# Refining a nanobody against a gammaproteobacterial adhesin

The target is an adhesin from Gammaproteobacteria: MRMIFTFIFLLPALALADTTTYLCNYGSYSDQEGNHKVKNKFELNFIVDKDTSKSYLLGNNGSSEVKLFESSDQLAFIEITATGNLMTTAIDSKFNSVHSRNSIMFGEMLPSQYYGKCEVK

The starting nanobody, numbered sequentially along its chain: QVQLQESGGGLVQAGGSLRLSCKASGIIVEAYDMTWYRQAPGKERELVALITAEGTTKTVDSVKGRFTISRDNVQNTVYLEMNNLKPEDTAVYYCNAEDLSGVDEYWGQGTQVTVSS

All structures and effects on binding here are computed predictions, not measurements.

## Round 1

Q: In the binder, CDR1's Ile28 grazes target Asn40, and CDR3's Gly102 grazes target Glu79, Thr81 and Met87. What happens with valine in place of Ile28 and leucine in place of Gly102?

A: Predicted affinity falls, so the starting design remains the parent sequence, the best so far. Val28 still grazes Asn40 and Leu102 packs against Thr81 and Met87, but binder Glu54 stops packing against target Tyr114. The added bulk may shift the binder.

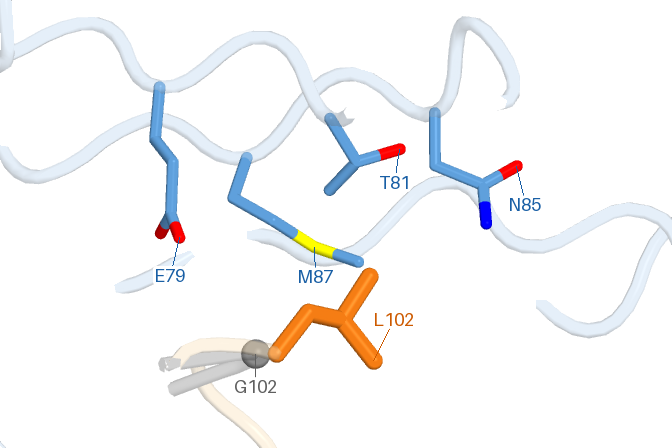
Leucine in place of Gly102 near Glu79, Thr81 and Met87, with the old side chain gray, the new orange and target residues blue. Each close-up shows one of several predicted models, with close polar atoms joined by dashes; only those that persist from model to model count as bonds in the text.

## Round 2

Q: CDR1's Glu30 hydrogen-bonds to target Asn40, while CDR3's Leu100 lies against target Phe42 and Tyr114 and bonds through its backbone to Arg101. How do aspartate in place of Glu30 and threonine in place of Leu100 fare?

A: The pair lowers predicted affinity and is discarded. Asp30 bonds to Asn40 through its backbone. Thr100 keeps Phe42 and Arg101 but loses Tyr114, perhaps being too short to span both rings.

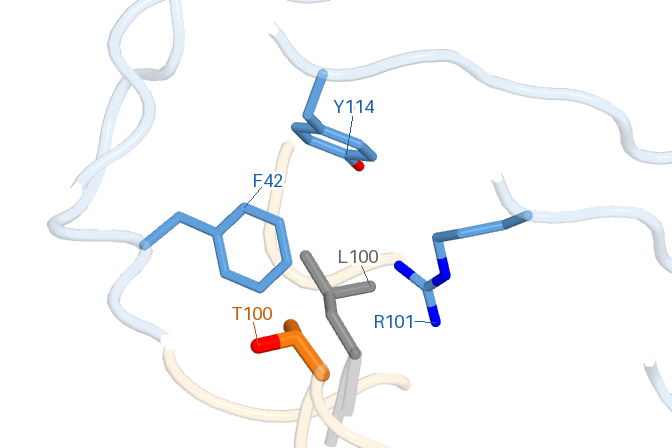
Threonine in place of Leu100, with target Phe42, Arg101 and Tyr114.

## Round 3

Q: CDR2's Lys58 rests on target Phe106, Glu108 and Leu110, forming a salt bridge with Glu108. CDR3's Val103 contacts target Leu57, Gly59 and Ser63. What about glutamine in place of Lys58 and histidine in place of Val103?

A: Predicted affinity holds about level, and the parent sequence stays. Neutral Gln58 loses the salt bridge, while His103 adds hydrogen bonds to target Ser64 and the Gly62 backbone. Gains and losses may cancel.

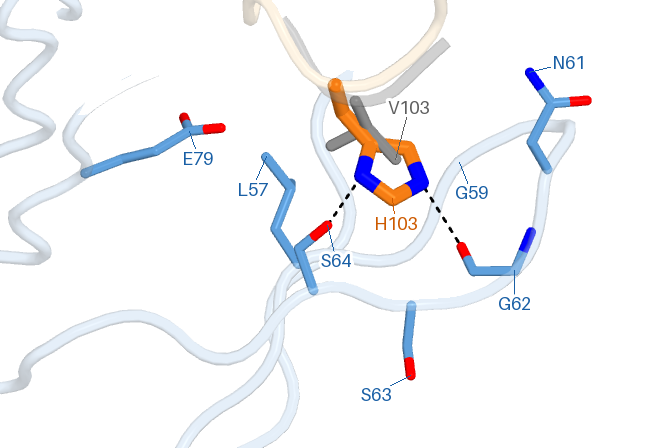
Histidine in place of Val103, with target Leu57, Gly62, Ser63 and Ser64.

## Round 4

Q: CDR2's Leu50 touches target Met105; in CDR3, Leu100 meets Phe42 and Tyr114, and Ser101 meets Leu57. What follows from threonine in place of Leu50, aspartate in place of Leu100 and tyrosine in place of Ser101?

A: Predicted affinity falls sharply, and all are dropped. The model finds no reliable binding arrangement, but burying a charge against aromatic rings is plausibly costly.

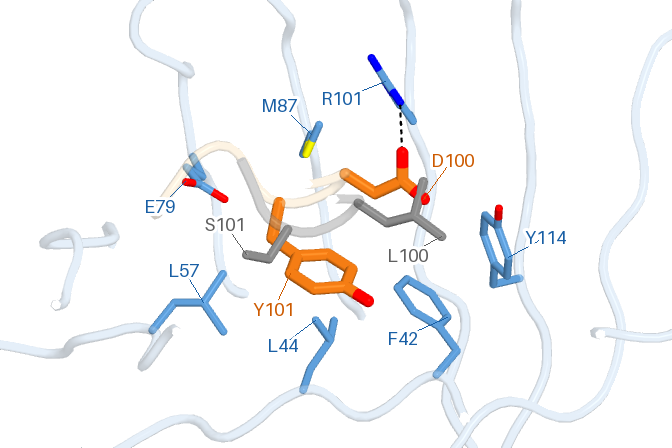
Tyrosine in place of Ser101 and aspartate in place of Leu100, with target Phe42, Leu57 and Tyr114.

## Round 5

Q: Glu30 bonds to target Asn40, and CDR3's Asp104 to the backbone of target Asn60 and Asn61. What do methionine in place of Glu30 and threonine in place of Asp104 do?

A: Predicted affinity falls, leaving the parent sequence unchanged. The binder's placement is uncertain, though losing these hydrogen-bonding carboxylates could be responsible.

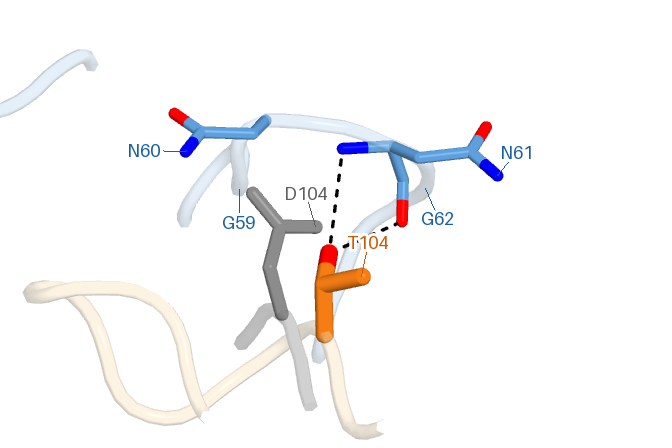
Threonine in place of Asp104, with target Gly59, Asn60 and Asn61.

## Round 6

Q: CDR1's Ala31 brushes target Asn40, Leu100 sits against Phe42 and Tyr114, and Gly102 skims Thr81. What comes of aspartate in place of Ala31, isoleucine in place of Leu100 and proline in place of Gly102?

A: A steep fall in predicted affinity rules the set out. No dependable complex emerges; proline and branched isoleucine may constrain CDR3's backbone.

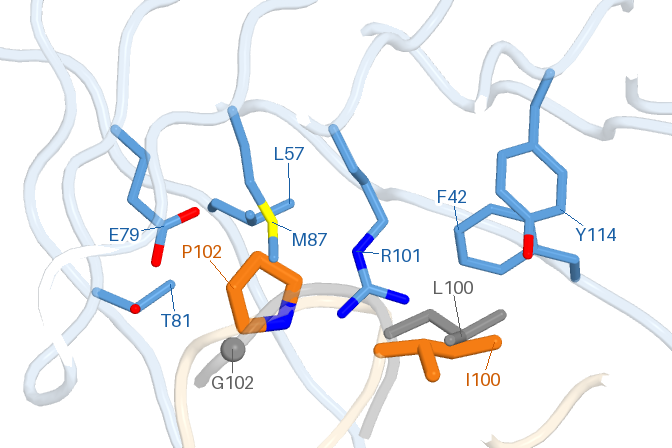
Isoleucine in place of Leu100 and proline in place of Gly102, with target Phe42, Thr81 and Tyr114.

## Round 7

Q: CDR2's Glu54 lies against target Tyr29, hydrogen-bonds to Tyr114 and forms a salt bridge with Arg101. Leu100 also touches Tyr114. How about serine in place of Glu54 and threonine in place of Leu100?

A: Predicted affinity falls, and neither is kept. The modelled pose is doubtful, but short, neutral serine cannot reproduce the salt bridge.

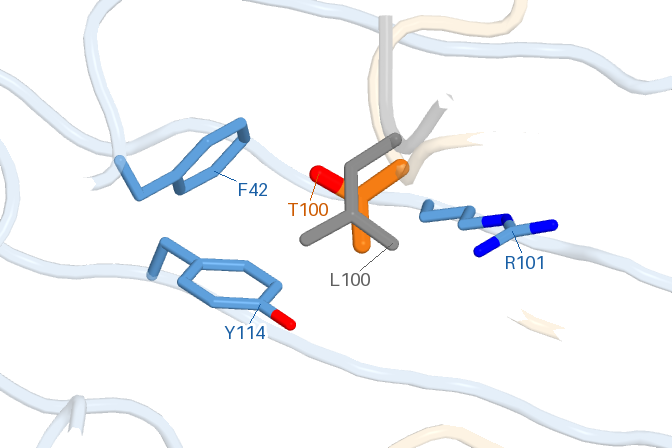
Threonine in place of Leu100, beside target Phe42, Arg101 and Tyr114.

## Round 8

Q: Binder Ser101 contacts target Leu57, and Gly102 passes close to Thr81 and Met87. What results from isoleucine in place of Ser101 and proline in place of Gly102?

A: The parent sequence stays, as predicted affinity falls steeply. With no trustworthy pose, a distorted CDR3 turn is only a guess.

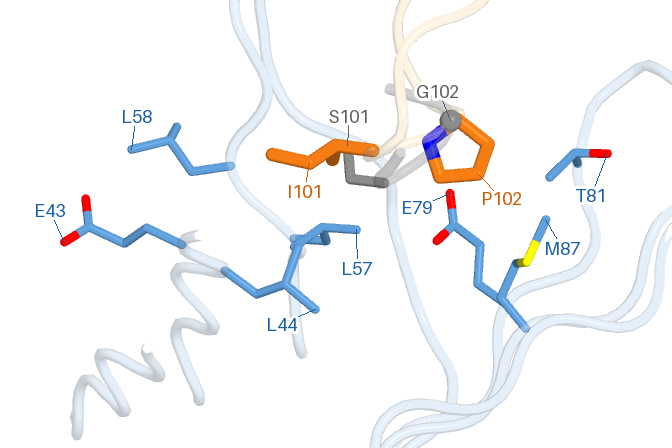
Isoleucine in place of Ser101 and proline in place of Gly102, with target Leu57, Thr81 and Met87.

## Round 9

Q: Ile28 and Ala31 lightly touch target Asn40, and Leu50 rests on Met105. What happens with valine in place of Ile28, leucine in place of Ala31 and isoleucine in place of Leu50?

A: Predicted affinity rises, making this the parent sequence. Leu31 packs against Asn40, Val28 and Ile50 keep their predecessors' contacts, and Glu54 gains target Ser112. Fuller packing may help, though no replacement is isolated.

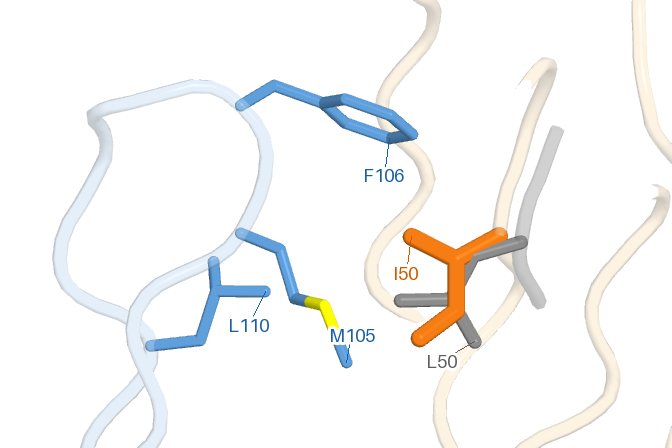
Isoleucine in place of Leu50, with target Met105, Phe106 and Leu110.

## Round 10

Q: In CDR2, Thr52 skims target Arg101 and Leu110, and Thr56 skims Leu110. What about serine in place of Thr52 and lysine in place of Thr56?

A: Both carry forward, since predicted affinity rises. Ser52 settles against target Met105, while Lys56 lies along Leu110 and forms salt bridges with target Asp31 and Glu33. A long, positive side chain probably suits that acidic loop.

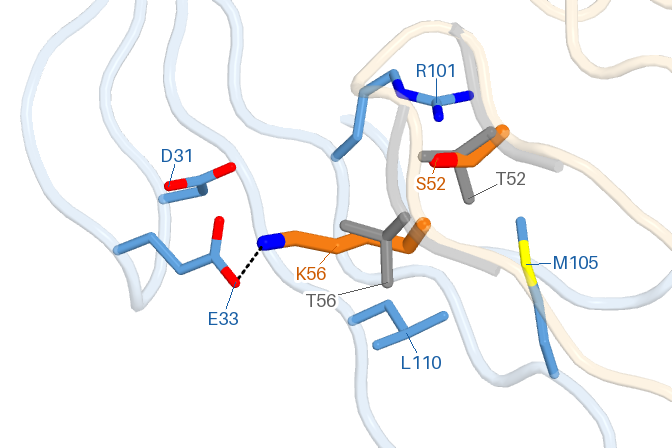
Lysine in place of Thr56 and serine in place of Thr52, with target Asp31, Glu33, Met105 and Leu110.

## Round 11

Q: Val28 and Glu30 contact target Asn40, and Leu100 fits against Phe42, Arg101 and Tyr114. How do isoleucine in place of Val28, phenylalanine in place of Glu30 and tryptophan in place of Leu100 fare?

A: Predicted affinity falls heavily, and the trio is discarded. The binder cannot be placed reliably; tryptophan may overfill leucine's site.

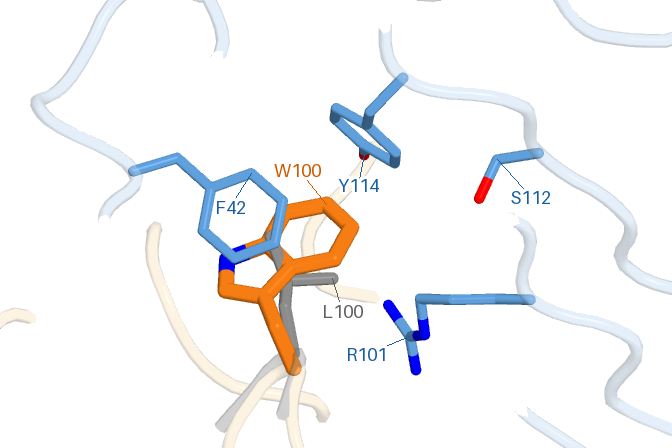
Tryptophan in place of Leu100, with target Phe42, Arg101 and Tyr114.

## Round 12

Q: CDR1's Asp33 forms a salt bridge with target Arg101, CDR2's Thr59 brushes Phe106, and Gly102 brushes Thr81. What follows from glutamate in place of Asp33, asparagine in place of Thr59 and proline in place of Gly102?

A: Predicted affinity falls sharply without a credible pose, so none is kept. Pro102 has now accompanied three large falls, suggesting that the turn needs glycine's flexibility.

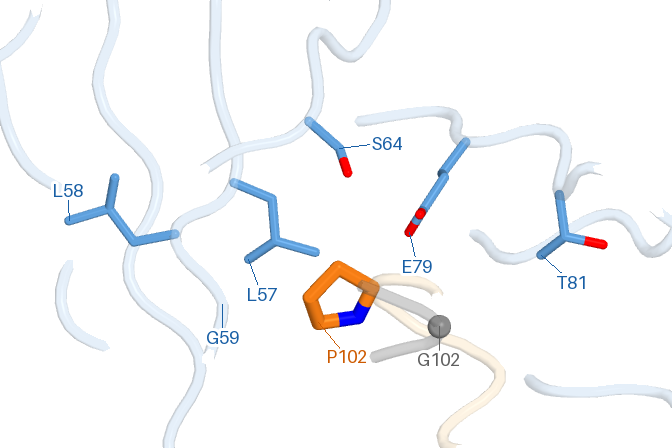
Proline in place of Gly102, with target Leu57, Glu79 and Thr81.

## Round 13

Q: Glu30 bonds to target Asn40, and Gly102 grazes Thr81 and Met87. What do glutamine in place of Glu30 and leucine in place of Gly102 do?

A: The fall in predicted affinity is large, and the parent sequence stands. Gln30 loses the hydrogen bond, and Lys58 slips off target Leu110. Leu102 again packs against Thr81 and Met87, possibly displacing the binder.

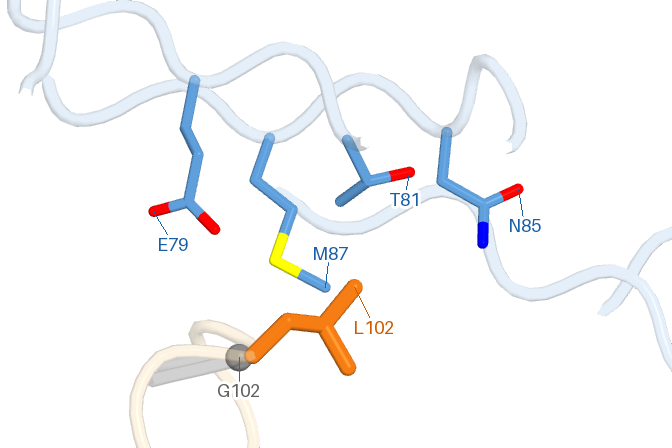
Leucine in place of Gly102, with target Glu79, Thr81 and Met87.

## Round 14

Q: CDR1's Tyr32 just reaches target Asn60, and CDR2's Ala53 just reaches Tyr114. What comes of glutamine in place of Tyr32 and leucine in place of Ala53?

A: Predicted affinity falls steeply, and both are dropped. Gln32 makes no lasting contact, while Leu53 presses against target Arg101. It may crowd that salt-bridge partner, but the contacts do not clearly explain the fall.

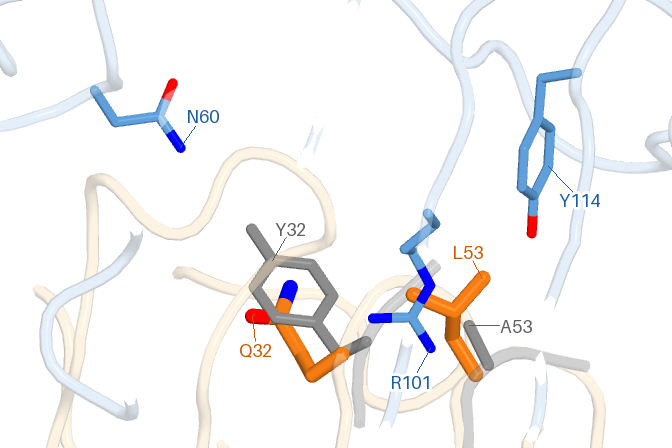
Leucine in place of Ala53 and glutamine in place of Tyr32, with target Asn60, Arg101 and Tyr114.

## Round 15

Q: Binder Leu31 meets target Asn40, Tyr32 skims Asn60, and Ser52 meets Met105. How about alanine in place of Leu31, aspartate in place of Tyr32 and threonine in place of Ser52?

A: Predicted affinity is essentially unchanged, as is the parent sequence. Ala31 still packs against Asn40, Asp32 has no stable partner, and Thr52 only brushes target Leu110. These positions seem tolerant.

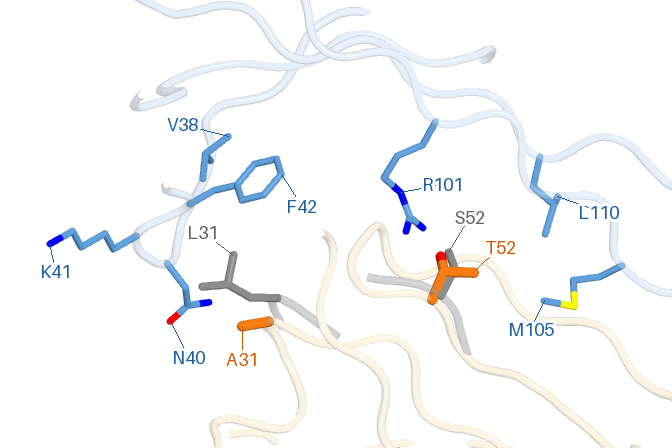
Alanine in place of Leu31 and threonine in place of Ser52, with target Asn40, Met105 and Leu110.

## Round 16

Q: Tyr32 skims target Asn60, CDR2's Thr57 has no steady partner, and Lys58 pairs with Glu108 while resting on Phe106 and Leu110. What happens with threonine in place of Tyr32, alanine in place of Thr57 and arginine in place of Lys58?

A: Predicted affinity rises, giving a new parent sequence. Thr32 and Ala57 make no consistent contact. Arg58 keeps the salt bridge and adds target Met105, which Ser52 leaves, and Leu31 gains target Phe42. Arginine's broader tip may help, though the credit cannot be divided.

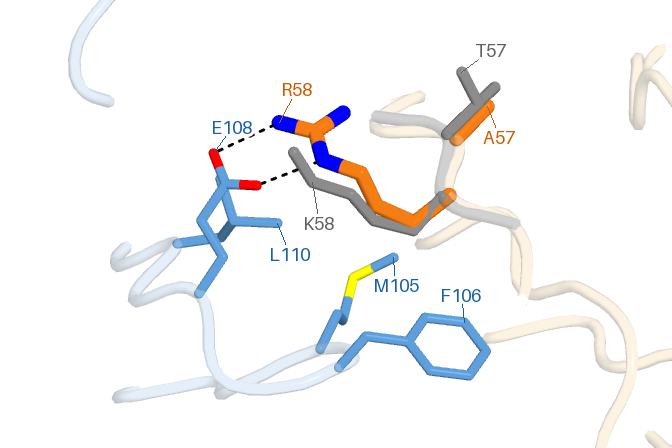
Arginine in place of Lys58 and alanine in place of Thr57, with target Met105, Phe106, Glu108 and Leu110.

## Round 17

Q: Binder Glu54 forms a salt bridge with target Arg101, and Lys56 with target Asp31 and Glu33. What results from glutamine in place of Glu54 and leucine in place of Lys56?

A: Predicted affinity falls sharply, and neither is kept. Gln54 still hydrogen-bonds to Ser112 and Tyr114, and Leu56 still touches Leu110, but their salt bridges vanish, the likely cause.

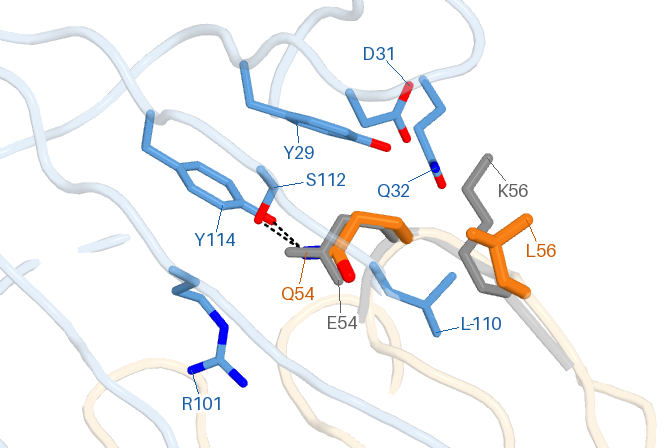
Glutamine in place of Glu54 and leucine in place of Lys56, with target Asp31, Arg101, Leu110 and Tyr114.

## What the predictions favor

The best design combines rounds 9, 10 and 16, with a confidently modelled interface and predicted affinity far above the start: QVQLQESGGGLVQAGGSLRLSCKASGIVVELTDMTWYRQAPGKERELVAIISAEGKARTVDSVKGRFTISRDNVQNTVYLEMNNLKPEDTAVYYCNAEDLSGVDEYWGQGTQVTVSS

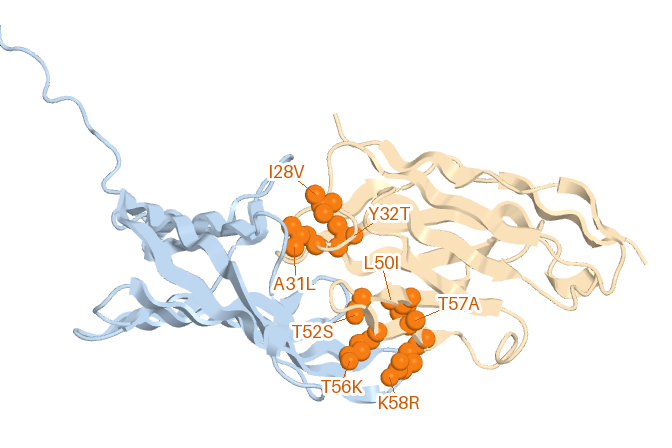
The final complex, with the target pale blue, the binder pale orange and changed side chains as orange spheres.

The predictions favor matched charges: binder Asp33 and Glu54 against target Arg101, Lys56 against target Asp31 and Glu33, and Arg58 against Glu108. They also favor medium-sized hydrophobic side chains, with Leu100 against target Phe42 and Tyr114, and Ile50 and framework Leu47 and Val60 covering the Met105–Phe106 patch. Binder Val28 and Leu31 pack against target Asn40, while Asp104 and Tyr106 hydrogen-bond to Asn60.

Although replacements were always tested in groups, the predictions argue against neutralizing Glu54 and Lys56, replacing Glu30 or Leu100, enlarging Ala53, or putting leucine or proline in place of Gly102.